Mutations in an antibody Fv directed at thiamine biosynthesis protein ThiS

The antibody covered a surface of ThiS, from unclassified Spartobacteria, made up of strands, adjoining loops and a short helix, where exposed hydrophobic side chains lay among acidic and basic ones. All structures and binding outcomes described here were computed, not measured.

Target: MIEIFLNGERRALPSVHTISDVVTALGLVPPMILIEHNGTALRRSEWPSTSISDQDRLEILQVAAGG

Starting design: VH: QVQLPESGPRLVKPSETLSLTCSVSGESISNPYYKWTWIRQHPGKGLEWIGNIHYEGYTNYSPSLKTRLTISIDTSKNQFYLRLNSATAADTAVYYCARSVLIFYEDDGFTRVIDVWGQGTTVTVSS VL: DIVMTQSPLSLPVTPGEPASISCRSSQSLVSLDGDLFLDWYLQKPGQSPQLLIYLASTRFSGVPDRFSGSGSGTYFTLKISRVEAEDVGVYYCMQSRQRPYTFGQGTKVEIK

Numbering is sequential along each chain. Antibody residues are marked heavy or light, and unmarked residues belong to the target.

1. Light D33T/R99L was predicted to bind more tightly than the starting design and was carried forward. In CDR-L1, light Asp33 had hydrogen-bonded to Ser45 but lay near the like-charged Glu46; threonine packed against Glu46 and hydrogen-bonded to Arg43. In CDR-L3, leucine gave up the arginine's salt bridge with Glu59, escaped its proximity to Arg57, and rested on Asn38 and Gly39. Relief of charge repulsion may explain the gain, though neither mutation was tested alone.

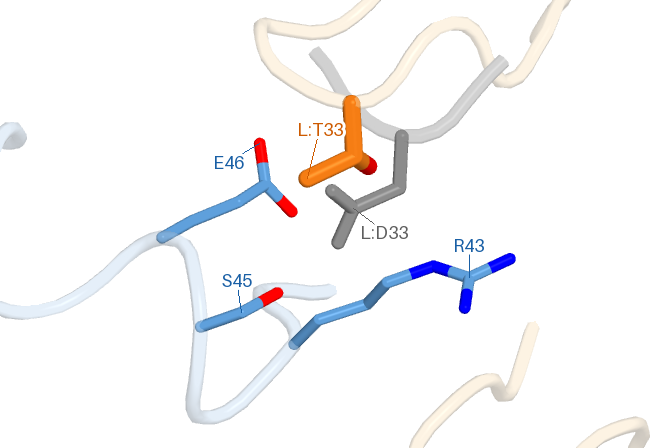
Light D33T beside target Arg43, Ser45 and Glu46, with the old side chain gray, the new one orange and target residues blue. Throughout, dashed lines are the polar contacts of just the one model drawn; the discussion ignores those that don't recur across predictions.

2. Light T33H left predicted binding essentially unchanged and was not kept. Histidine preserved the threonine's contacts with Arg43 and Glu46 and added a backbone hydrogen bond to the latter, suggesting room for either neutral polar residue.

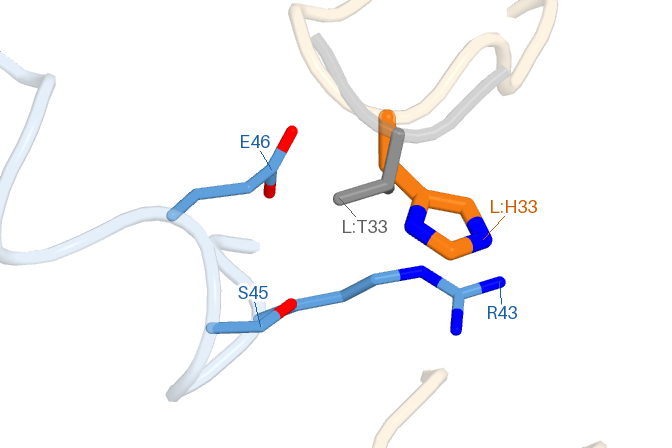
Light T33H with target Arg43, Ser45 and Glu46.

3. Heavy G109N/light Q98V scored far below the best design so far and was discarded. In CDR-H3, asparagine hydrogen-bonded to Arg43, which glycine had only grazed, but neighbouring heavy Asp108 traded its salt bridge with Arg43 for one with Arg44 and lost hydrogen bonds to Ser45. Light position 98, in CDR-L3, remained peripheral. A disturbed heavy loop was a plausible cause, although the valine may have contributed.

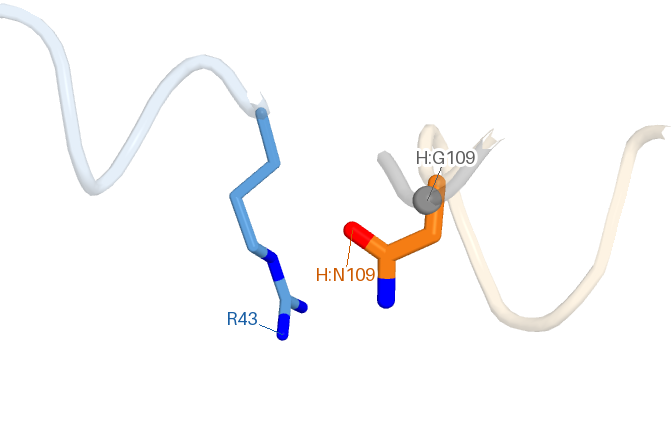
Heavy G109N with target Arg43.

4. Heavy Y33P/T111Y ranked about level with the best design so far and was set aside. Proline in CDR-H1 surrendered most of the tyrosine's packing on Leu61 and Val63, while heavy position 111 in CDR-H3 only skimmed Ala41 with either residue. Neither site appeared to contribute much.

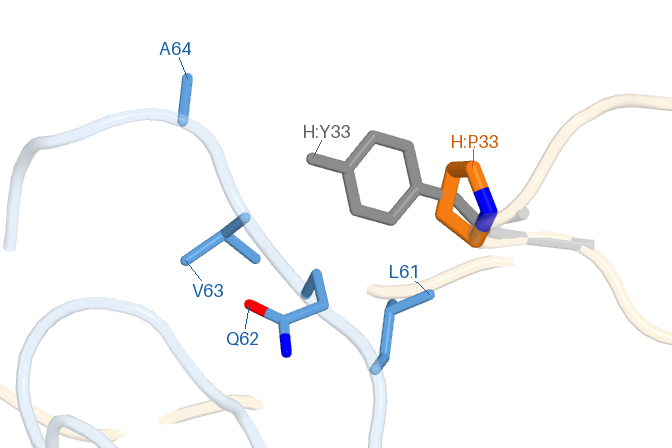
Heavy Y33P with target Leu61, Gln62, Val63 and Ala64.

5. Heavy P32S/Y58E was expected neither to help nor to hurt, and was not adopted. Serine in CDR-H1 stayed as marginal to Leu61 as proline had been. Glutamate in CDR-H2 kept the tyrosine's packing on Asn7 but lost that on Glu59, apparently a dispensable contact.

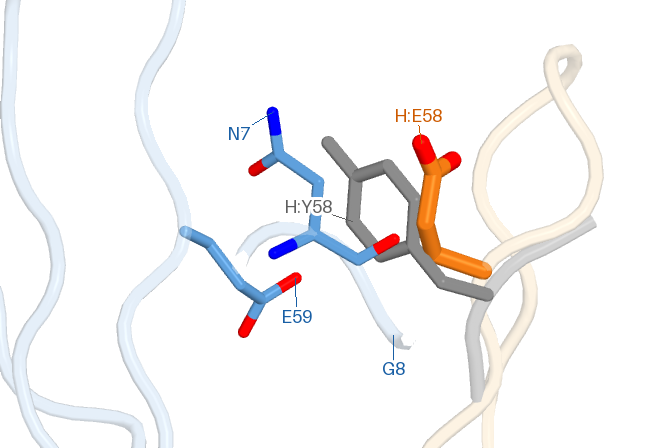
Heavy Y58E with target Asn7, Gly8 and Glu59.

6. With heavy Y33Q, predicted binding was about the same, and tyrosine was retained. Glutamine made no lasting contact with the target, again implying that the ring's packing on Leu61 and Val63 added little.

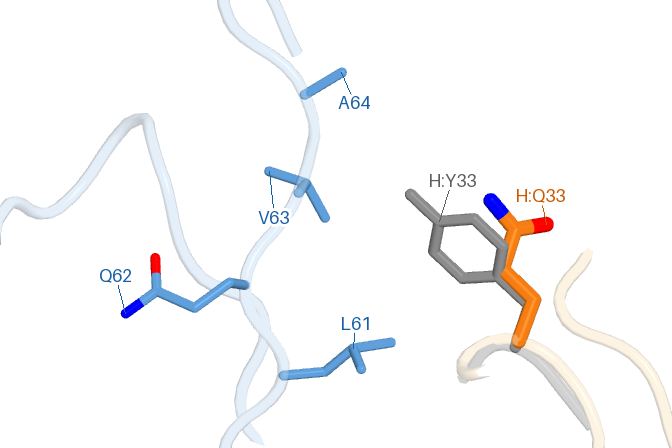
Heavy Y33Q with target Leu61, Gln62, Val63 and Ala64.

7. Heavy G109S was predicted to bind more weakly and was rejected. Like asparagine, serine gained a hydrogen bond to Arg43 while heavy Asp108 lost its salt bridge to that residue and its bonds to Ser45. This time no other mutation was involved. Glycine probably left the space, or allowed the backbone shape, that the aspartate needed.

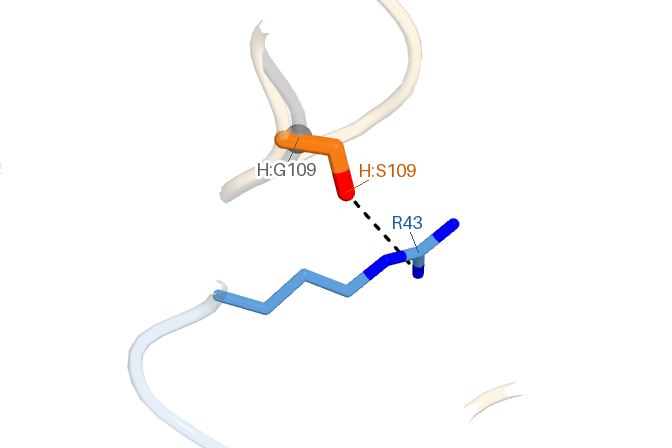
Heavy G109S with target Arg43.

8. Heavy R112N/light L32E scored much like the best design so far and was not kept. In CDR-H3, a salt bridge with Glu36 became a hydrogen bond. In CDR-L1, glutamate replaced the leucine's packing on Glu46 and Ser49 with a hydrogen bond to Ser49, bringing its charge near Glu46. The new polar contacts may have offset the losses.

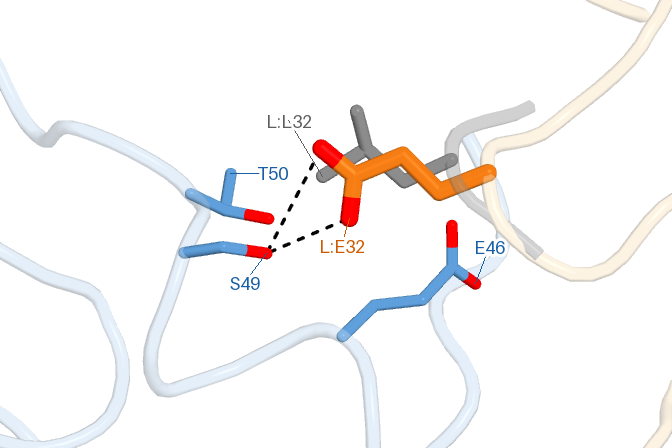
Light L32E with target Glu46, Ser49 and Thr50.

9. Light R97K improved predicted binding and was carried forward alongside light D33T/R99L. This CDR-L3 residue kept its positive charge and its backbone hydrogen bond to Thr40. Elsewhere, light Ser31 and light Thr33 gained hydrogen bonds to Glu46, but these had also appeared in mutants that ranked no better, so the contacts did not explain the improvement.

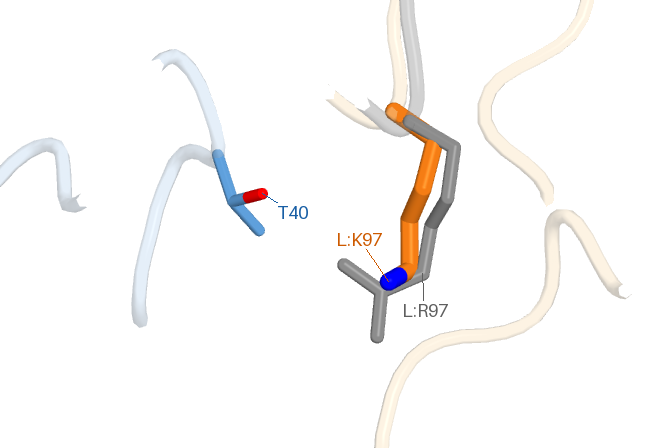
Light R97K with target Thr40.

10. Heavy F110G ranked far worse than the best design so far and was discarded. The CDR-H3 phenylalanine had lain across Leu34, Glu36 and Ala41, a patch that glycine scarcely reached. The salt bridge from heavy Glu106 to Arg43 and the packing of light Phe37 on Ala41 also disappeared. The ring probably both buried nonpolar surface and steadied its surroundings.

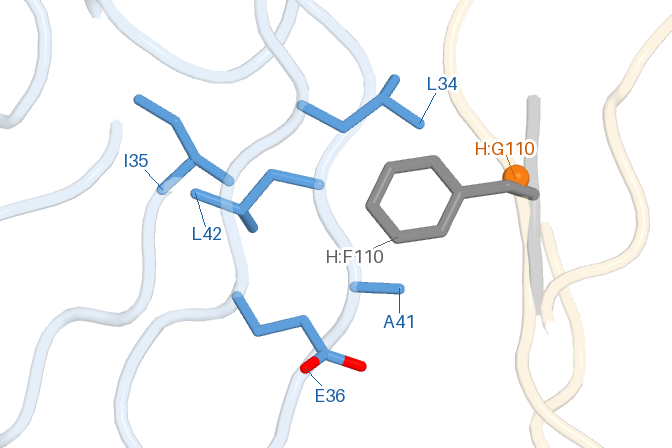
Heavy F110G with target Leu34, Ile35, Glu36, Ala41 and Leu42.

11. Heavy P32D made no clear difference to predicted binding and was set aside. Aspartate packed against Leu61 more closely than proline had, while heavy Lys35 lost its salt bridge with Glu36. Together with the earlier serine, this suggested a permissive position.

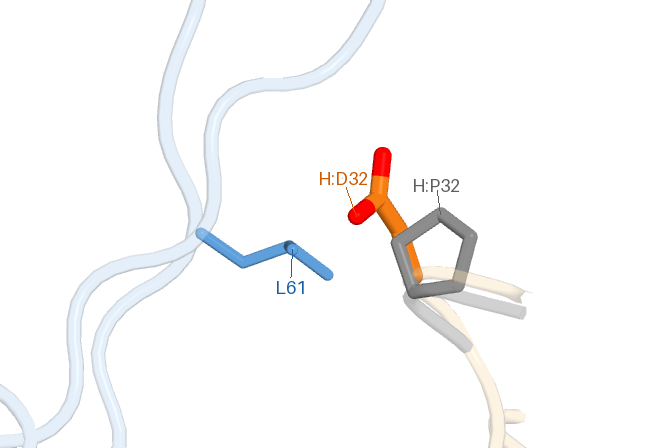
Heavy P32D with target Leu61.

12. Heavy N60I/light S31T ranked alongside the best design so far without displacing it. In CDR-H2, isoleucine packed on Arg57 and Glu59 where asparagine had hydrogen-bonded to them, and the backbone bond from heavy Thr59 to Arg57 was lost. Threonine in CDR-L1 preserved the serine's hydroxyl bond to Glu46. Packing may have substituted for the lost polar contacts.

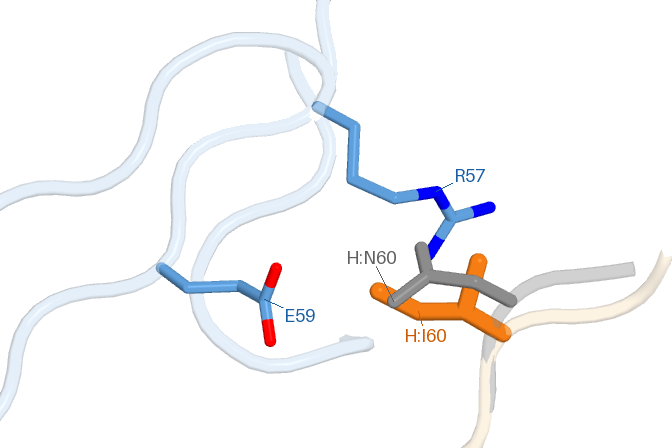
Heavy N60I with target Arg57 and Glu59.

13. Predicted binding was unchanged by heavy T111M, which was not retained. Methionine, like threonine and tyrosine, only brushed Ala41, so extra bulk evidently found little to engage. Light Phe37 lost its packing on Ala41 at no apparent cost.

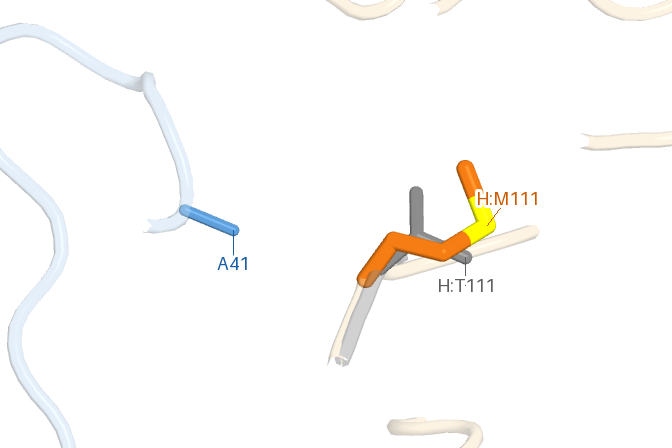
Heavy T111M with target Ala41.

14. Heavy Y105D/light S31A was predicted to bind much more weakly and was rejected. In CDR-H3, aspartate formed a salt bridge with Arg43, which tyrosine had hardly contacted, but heavy Glu106 lost its own. Alanine removed the hydroxyl bond to Glu46, and light Leu32 and light Thr33 also lost contacts there. Competition among acids for Arg43, a loosened CDR-L1, or both could have been responsible.

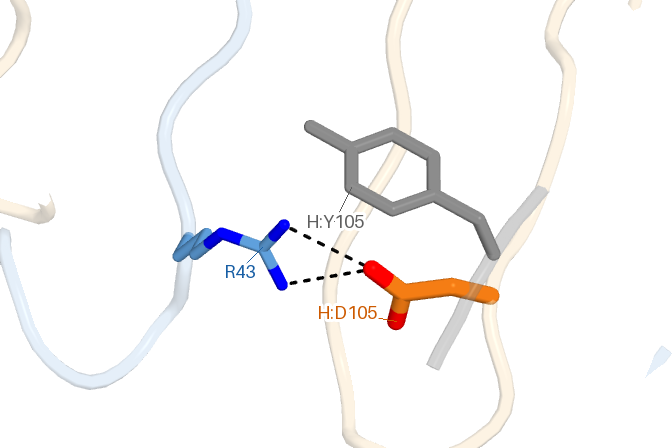
Heavy Y105D with target Arg43.

15. Heavy Y58R scored about the same as the best design so far and was not adopted. Arginine kept the packing on Asn7 and Glu59 and added a salt bridge with Glu59. Since glutamate had also been tolerated, charge seemed to matter little here.

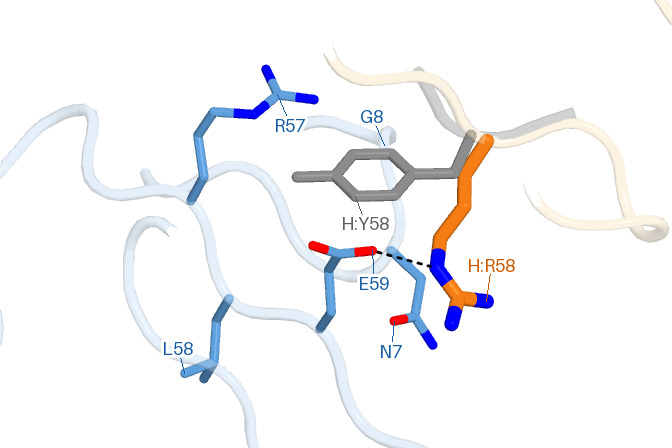
Heavy Y58R with target Asn7, Gly8, Arg57, Leu58 and Glu59.

The best design overall carried light D33T/R97K/R99L. It ranked far better than the starting design, and its interface was predicted with confidence.

Final design: VH: QVQLPESGPRLVKPSETLSLTCSVSGESISNPYYKWTWIRQHPGKGLEWIGNIHYEGYTNYSPSLKTRLTISIDTSKNQFYLRLNSATAADTAVYYCARSVLIFYEDDGFTRVIDVWGQGTTVTVSS VL: DIVMTQSPLSLPVTPGEPASISCRSSQSLVSLTGDLFLDWYLQKPGQSPQLLIYLASTRFSGVPDRFSGSGSGTYFTLKISRVEAEDVGVYYCMQSKQLPYTFGQGTKVEIK

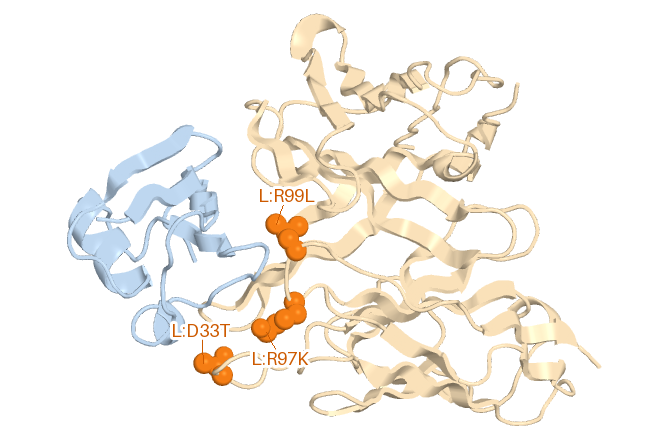
The whole final complex, with the target pale blue, the antibody pale orange and side chains that differ from the start as orange spheres.

Against this target, the predictions favored a large hydrophobic side chain, phenylalanine, at heavy position 110 over Leu34 and Ala41, and acids at heavy positions 106 and 108 paired with Arg43, with glycine at heavy 109. On the light chain they favored lysine over arginine at 97 and, as a pair, a neutral polar residue at 33 beside Glu46 and leucine at 99 against Asn38 and Gly39. A hydroxyl at light 31 may also be worth keeping. Heavy positions 32, 33, 58 and 111 tolerated varied side chains without gain. The changes to avoid were removing the heavy Phe110 ring and adding contacts to Arg43 at the expense of its existing salt bridges.